Scientist: This site on the bacterial regulatory protein RecX mixes exposed hydrophobic side chains with acidic and basic ones. How does a binder cover the greasy parts while accommodating the charges?

The target sequence is: MDDLRFSEAFAQYLVDNNVIGAEDALQALDEQRRRTPPIGRLALKGGLLNMKQVFAILAEQPETGLRFGEQAIFMGYLERPAMEALLDEQRRQRPGLGEILAEMGVVKKGALQKSRREFVRGMEAALV

The starting minibinder is: MSIYKRSTKKYEIKNAVKDSENRYVVYAVDKKTGKLYRAIVPAFTDEETIKANLDKLEFEEIAQ

Computed backbone of the complex, before any changes:
């Protein structure tokens, strides 16, 4: 389950439990995506791709419809383990939905952390 | 903020935002149920085309 899917499910949980309003949930989800660094930027910073390779990937994506990392693998510029490491780094640098909601001032941090623990326990119970 | 608050027949839409894959992502709420939805717009679609075609977006429920 990727980090964005978790955030989306958590946002719905918070709305369902009247912890936040739908408009605030939509705004926080928007902000989370806006703040998520592209993996092409992370790959440049880490020396895994150079600018020529990034331009080539971006130029070919419209033809293939592949996401950036998969396009990089398809063109032979990146190996799958390195792409997975970039996705992990992107996840680490993505702000949490709770962090954004707290910054917006729409809910107390303590209530958010309690709701998150309850949400996670509910998800784990559904898996058993 | 790229798209300002809009309403379709089924959805209330707050905004569309470019994500880390340079695609517009549109979050919406179903006006009747309060369920949240997401539509991912194909890459290189401009904002005006999105605004003109909000009712044609393929929304998926975000919590399944």
């Amino acid at each position: 389950m990727d980090d964005l899917r978790f955030s989306e499910a958590f946002a719905q949980y918070l709305v369902d439990n009247n912890v936040i309003g739908a408009e605030d949930a939509l705004q926080a989800l928007d902000e989370q995506r806006r703040r998520t660094p592209p993996i092409g930027r992370l790959a440049l910073k880490g020396g895994l791709l150079n600018m020529k390779q990034v331009f080539a990937i971006l130029a070919e994506q419209p033809e293939t419809g592949l996401r950036f990392g998969e396009q990089a693998i398809f063109m032979g510029y990146l190996e799958r383990p390195a792409m997975e490491a970039l996705l992990d780094e992107q996840r680490r640098q993505r702000p949490g939905l709770g962090e954004i909601l707290a910054e917006m001032g729409v809910v107390k941090k303590g209530a958010l952390q309690k709701s998150r623990r309850e949400f996670v326990r509910g998800m784990e119970a559904a898996l058993v | 903020m790229s798209i300002y608050k809009r309403s379709t027949k089924k959805y209330e839409i707050k905004n569309a935002v470019k994500d880390s894959e340079n695609r517009y992502v549109v979050y919406a709420v179903d006006k009747k149920t309060g369920k949240l939805y997401r539509a991912i717009v194909p890459a290189f679609t401009d904002e005006e085309t999105i605004k003109a075609n909000l009712d044609k977006l393929e929304f998926e429920e975000i919590a399944q």

Colleague: It lays three strands across RecX's helices. Binder Y27 and L36 cover target L26, while binder D19, K35 and R38 form salt bridges with target R33, D16 and E8, respectively. All structures here are modelled, and every binding effect is predicted rather than measured. Each mutant is compared with the template, the best design so far.

Scientist: Does S7K/K14H/N15S favour or disfavour binding?

Colleague: Neither, by prediction, so the template stays. H14 keeps the lysine's contact with target L26 and adds a hydrogen bond to Q27. S15 hydrogen-bonds to target D30, which asparagine only grazes, and the binder's G34 backbone bonds to target Q12. Position 7 has no lasting contact either way. The added bonds bring no clear net gain.

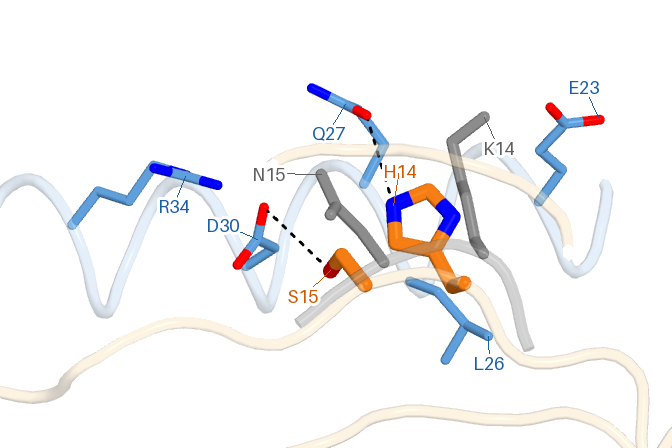
K14H and N15S near target L26, Q27 and D30, with old side chains gray, new ones orange and target residues blue. Only one of the repeated predictions is pictured each time, with dashes for its possible hydrogen bonds; the description keeps to bonds found in a majority of the models.

Scientist: Which direction does affinity move with Y4K/Y24W?

Colleague: Downward, in the prediction. Neither position holds a steady contact with RecX before or after. Binder E21 even gains a salt bridge to target R67, so the contacts don't explain the loss.

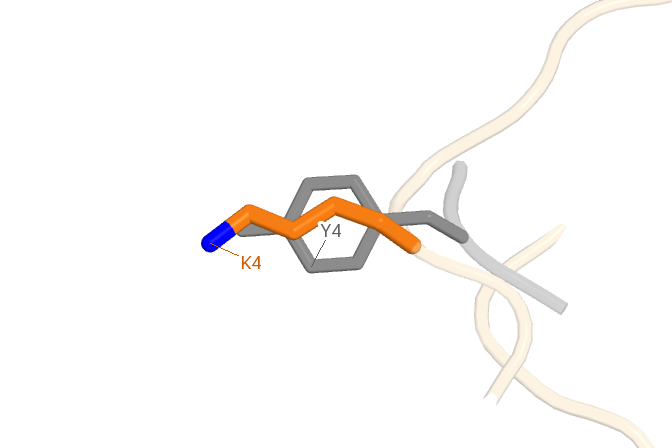
Y4K, with no target residue near enough to draw.

Scientist: Does E21W/V29I/L36P leave binding unchanged?

Colleague: No, predicted binding falls sharply, and the binder has no reliable placement. In the template, E21 hydrogen-bonds to target F68's backbone, V29 covers target A22 and L26, and L36's backbone bonds to target Q12. Proline lacks an amide hydrogen and suits strands poorly, making it a plausible culprit, though not an isolated one.

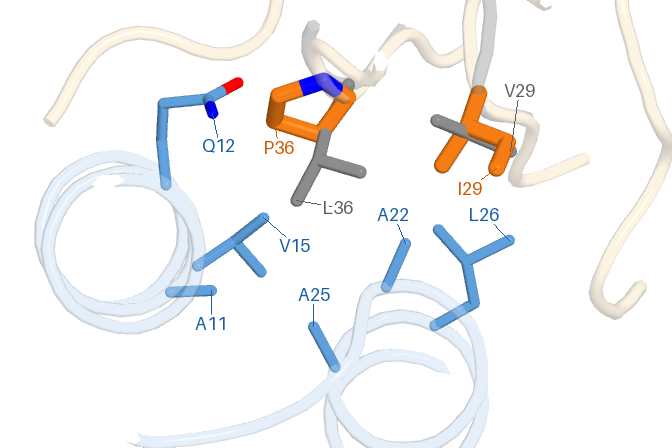
L36P and V29I laid onto the template's pose, near target A11, Q12, A22 and L26.

Scientist: Is E21L/A28K/F44K favourable for binding?

Colleague: It is predicted to be strongly unfavourable, with no dependable complex. Leucine cannot reproduce E21's polar interaction, and lysine replaces the ring resting on target P62. A28 only brushes target L26, but a long charged side chain may fit badly there. Any of these could contribute.

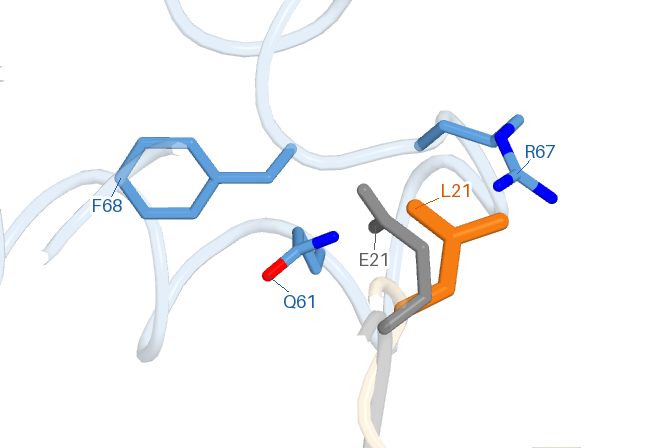
E21L laid onto the template's pose, beside target Q61, R67 and F68.

Scientist: Where does E21D/A63S take the affinity?

Colleague: Downward, as modelled. D21 still lies against target R67 and bonds to the F68 backbone, while S63 meets target Q12 as alanine does. The shorter acid may reach less comfortably, but the unchanged contacts leave the cause open.

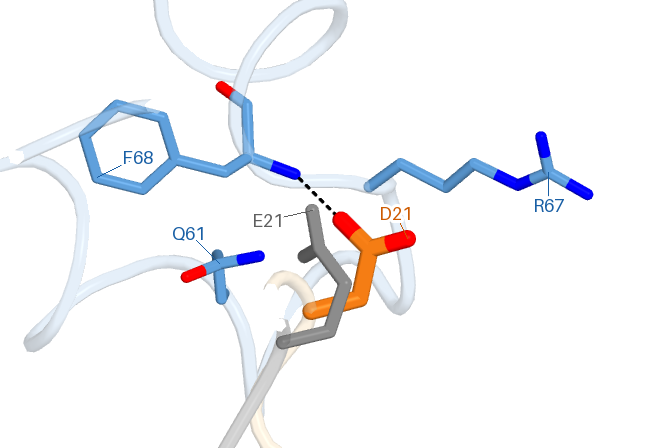
E21D beside target Q61, R67 and F68.

Scientist: Is binding the same with N15H/K35S?

Colleague: No, it is expected to drop steeply, and the binder's position becomes uncertain. N15 only skims target D30 and R34, whereas K35 pairs with target D16. Serine cannot supply that salt bridge, which may matter, although the histidine could also be responsible.

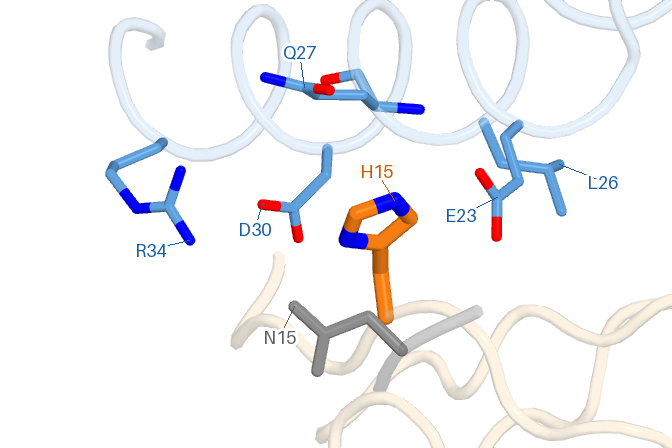
N15H with target Q27, D30 and R34.

Scientist: Does I62L/A63L help or hinder binding?

Colleague: It hinders predicted binding. L62 retains the contact with target E8, and L63 reaches target A9 as well as Q12. Elsewhere, binder S20 gains target P38, but binder R38 now sits near target R5. That repulsion between positive charges might offset the extra packing.

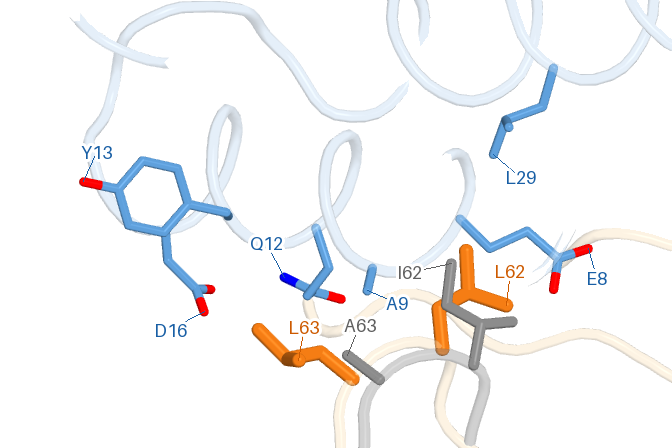
I62L and A63L near target E8, A9 and Q12.

Scientist: Which way does affinity go with K5R/K14R/E21Y?

Colleague: Far downward, by prediction, with no trustworthy binding arrangement. In the template, K5 hardly meets target E23, and K14 rests on target L26. The arginines preserve charge but change shape, while tyrosine removes the acid beside target R67. Every mutant so far that alters E21 fares worse, though always with other mutations present.

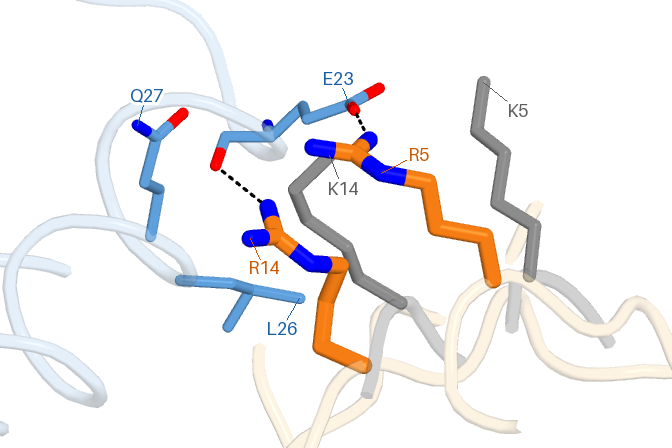
K14R and K5R with target E23, L26 and Q27.

Scientist: Does K14H/Y37F/I62M leave binding where it is?

Colleague: No, predicted binding goes up, and this becomes the template. H14 lies against target Q27 as well as L26. M62 keeps target E8 and extends to L29, perhaps because its flexible, unbranched chain reaches further into the hydrophobic patch. Position 37 has no steady contact, and binder Y27 trades its packing and hydrogen bond with target E8 for contact with D30. No single mutation can take the credit.

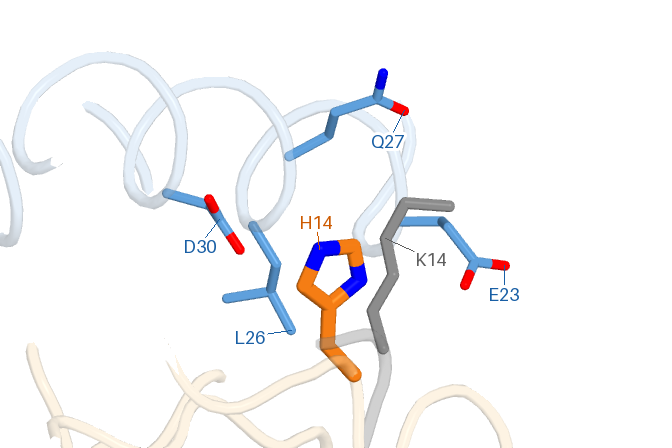
K14H near target E23, L26, Q27 and D30.

Scientist: Does N22L/L36I/R38E favour binding?

Colleague: It strongly disfavours it in the model, and the binder docks differently. Position 36 leaves target A11, Q12, A22 and L26 for M51 and F55. Position 38 exchanges its salt bridge with target E8 for one with R41, and position 22 moves from the edge of target L58 to R5. Reversing the charge opposite E8 plausibly destabilizes the original arrangement.

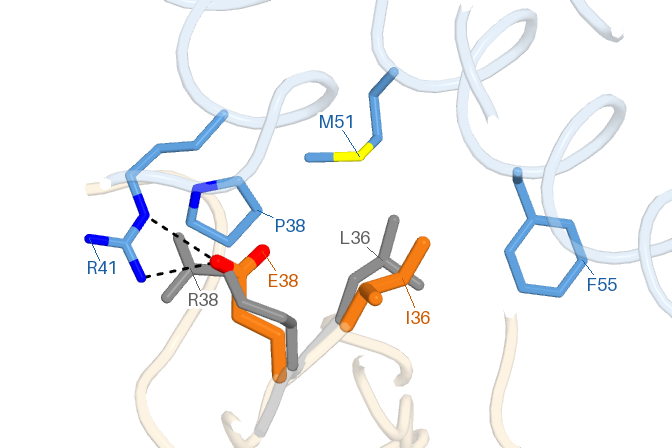
L36I and R38E with target P38, R41, M51 and F55, the old binder laid onto the new pose.

Scientist: How does affinity move with Y4K/K51A?

Colleague: Upward, by prediction, and both mutations join the template. K4 gives up a hydrogen bond that Y4 by now makes to target E23, and position 51, in the binder's helix, has no stable contact either way. The contacts don't explain the gain. Alanine may stabilize that helix, and Y4K also appears in a losing mutant, so it isn't necessarily helpful.

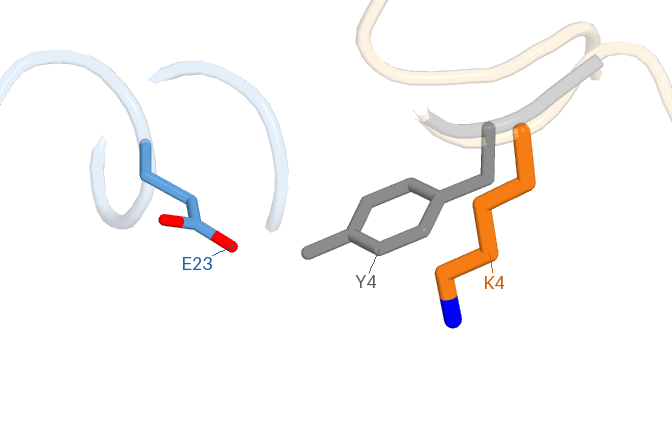
Y4K near target E23.

Scientist: Is binding unaffected by K5E/A16G?

Colleague: No, computed binding falls a long way. In this template K5 forms a salt bridge with target E23, which the like-charged glutamate loses. Position 16 just grazes target R34 in both designs, but glycine may loosen the strand.

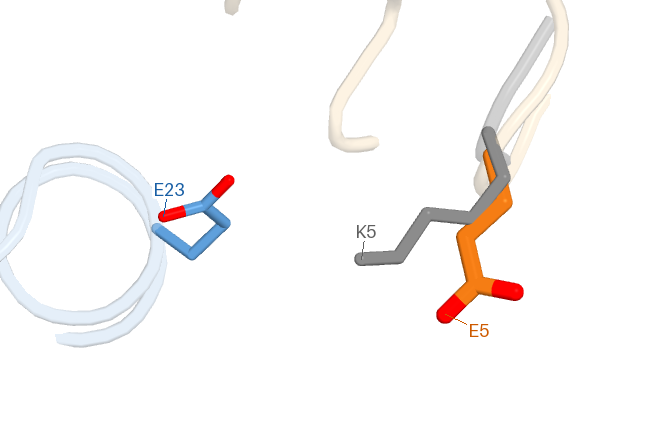
K5E near target E23.

Scientist: Does K5E/V29E/F44I work for or against binding?

Colleague: Heavily against, as predicted. The bridge to target E23 disappears again. E29 keeps target A22 but loses L26, I44 keeps target P62 but loses Q61, and binder L36 slips off target A11. A carboxylate probably suits the nonpolar patch poorly, though its cost can't be separated from the others.

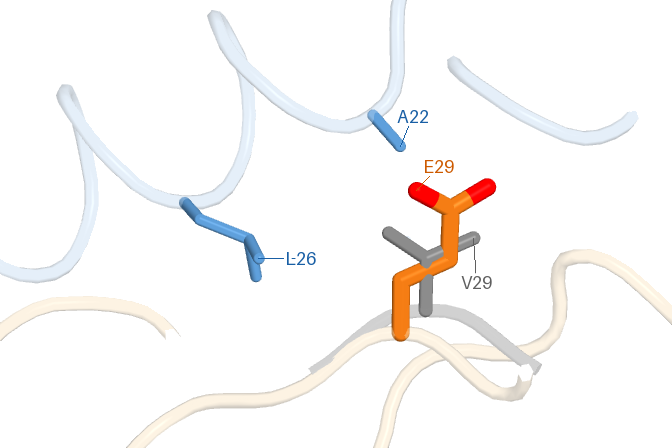
V29E beside target A22 and L26.

Scientist: In which direction does N15S/E61S shift affinity?

Colleague: Upward in the model, making this the template. S15 turns a glancing contact with target D30 into a hydrogen bond, while position 61 has no persistent contact before or after. Binder M62 gains target L26, and binder A63 loses target Q12. The serine bond is an appealing explanation, but it also forms in the neutral S7K/K14H/N15S mutant, so the background or E61S may matter.

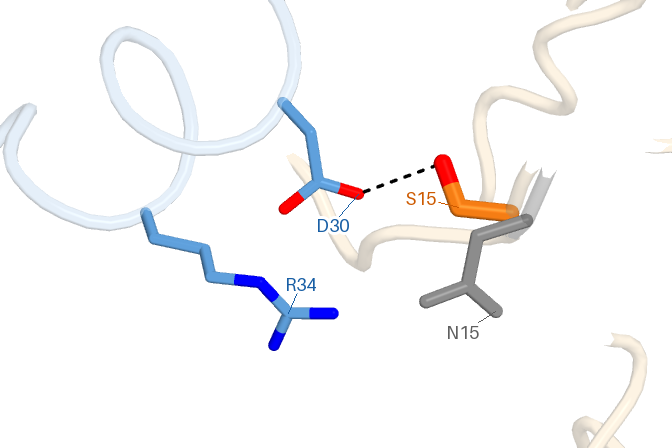
N15S beside target D30 and R34.

Scientist: Does binding hold steady with V25Q/M62F?

Colleague: No, it is predicted to weaken greatly. Q25 still meets target R33, and F62 touches target E8, L26 and L29 just as methionine does. Binder H14 gains a hydrogen bond to target D30, and binder R38 settles against target E8, clear of R33. However, binder D19 loses its salt bridge to R33, so disturbing that arginine's surroundings may outweigh the gains.

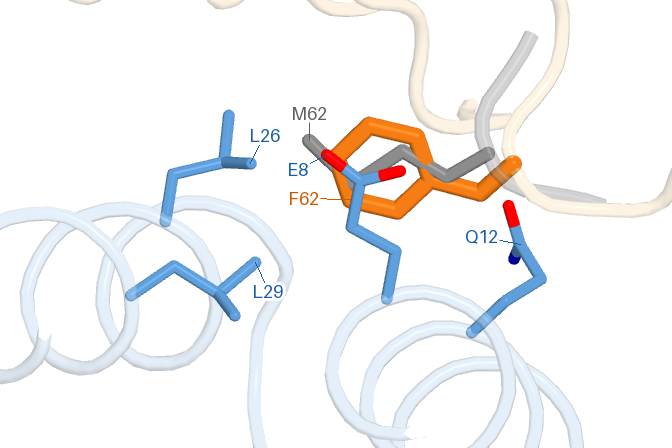
M62F among target E8, Q12, L26 and L29.

Scientist: Is binding favoured or disfavoured by S15A/S20D/R38I?

Colleague: Strongly disfavoured, in the prediction. A15 loses the hydrogen bond to target D30, I38 loses the salt bridge to target E8, and binder D19's bridge to target R33 also breaks. D20 keeps the bond to target Q90 and adds contact with P38, apparently too little compensation.

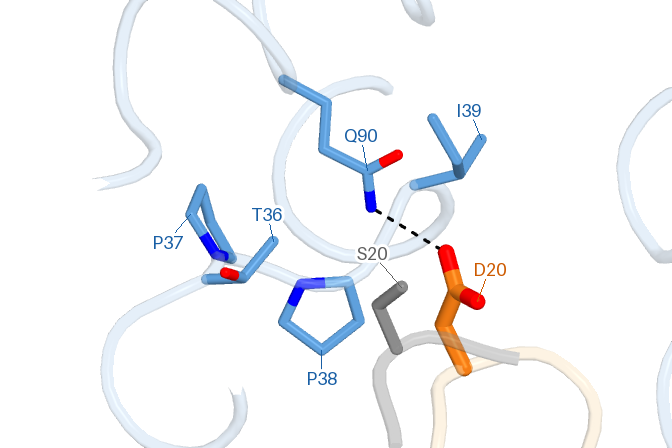
S20D near target T36, P38 and Q90.

Scientist: Where does affinity go with Y27K/A28L?

Colleague: Steeply downward, by prediction, and no convincing complex emerges. Y27 spans target L26, L29, D30 and R33 and hydrogen-bonds to that arginine. Lysine would remove the broad ring and put a positive charge near R33. Leucine at position 28, where alanine scarcely reaches target L26, might also crowd the binder's fold.

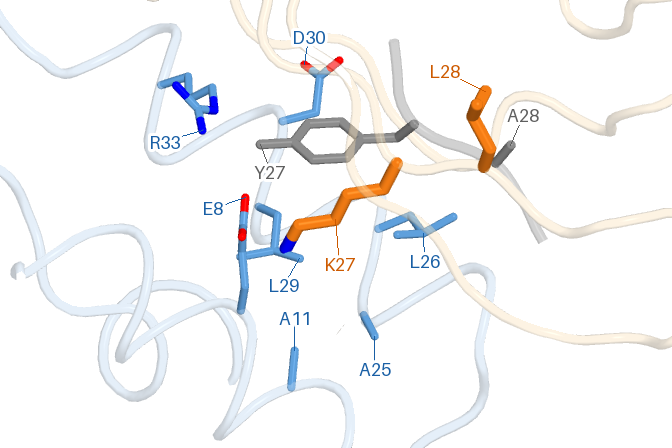
Y27K and A28L laid onto the template's pose, near target L26, L29, D30 and R33.

Scientist: Which design comes out best overall?

Colleague: The one carrying Y4K/K14H/N15S/Y37F/K51A/E61S/I62M. It is predicted to bind far better than the start, with a confidently modelled interface.

Its sequence is: MSIKKRSTKKYEIHSAVKDSENRYVVYAVDKKTGKLFRAIVPAFTDEETIAANLDKLEFESMAQ

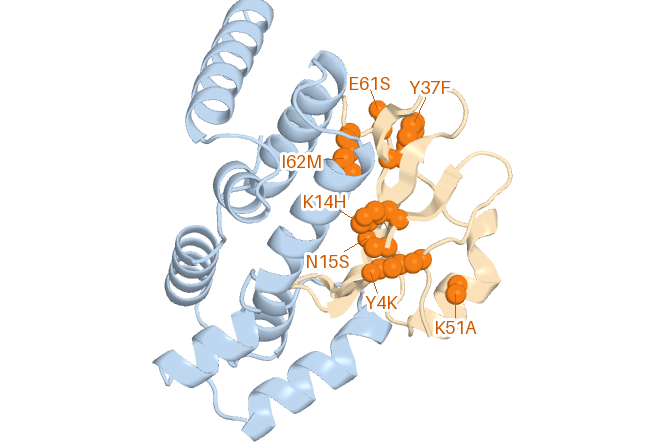
The whole final complex, with the target pale blue, the binder pale orange and side chains that differ from the start as orange spheres.

Scientist: So what does RecX want from a binder?

Colleague: The predictions favour a hydrophobic centre with matched polar groups around it. On the binder, aromatic Y27, aliphatic L36 and flexible M62 gather around target L26, with small nonpolar V29 on target A22 and F44 on target P62. H14 covers target E23, L26 and Q27, and S15 offers a small hydroxyl to target D30.

Binder V17 and V25 flank target R33, which pairs with the binder's acidic D19. Basic K35 and R38 answer target D16 and E8, S20 bonds to target Q90, and E21 reaches the backbone of target F68.

The predictions argue against removing or reversing paired charges, including binder K5 opposite target E23, and against replacing E21, putting charge at binder positions 27 or 29, or introducing proline or glycine into the strands. These are inferences from combined mutations, and extra contacts alone don't guarantee better predicted binding.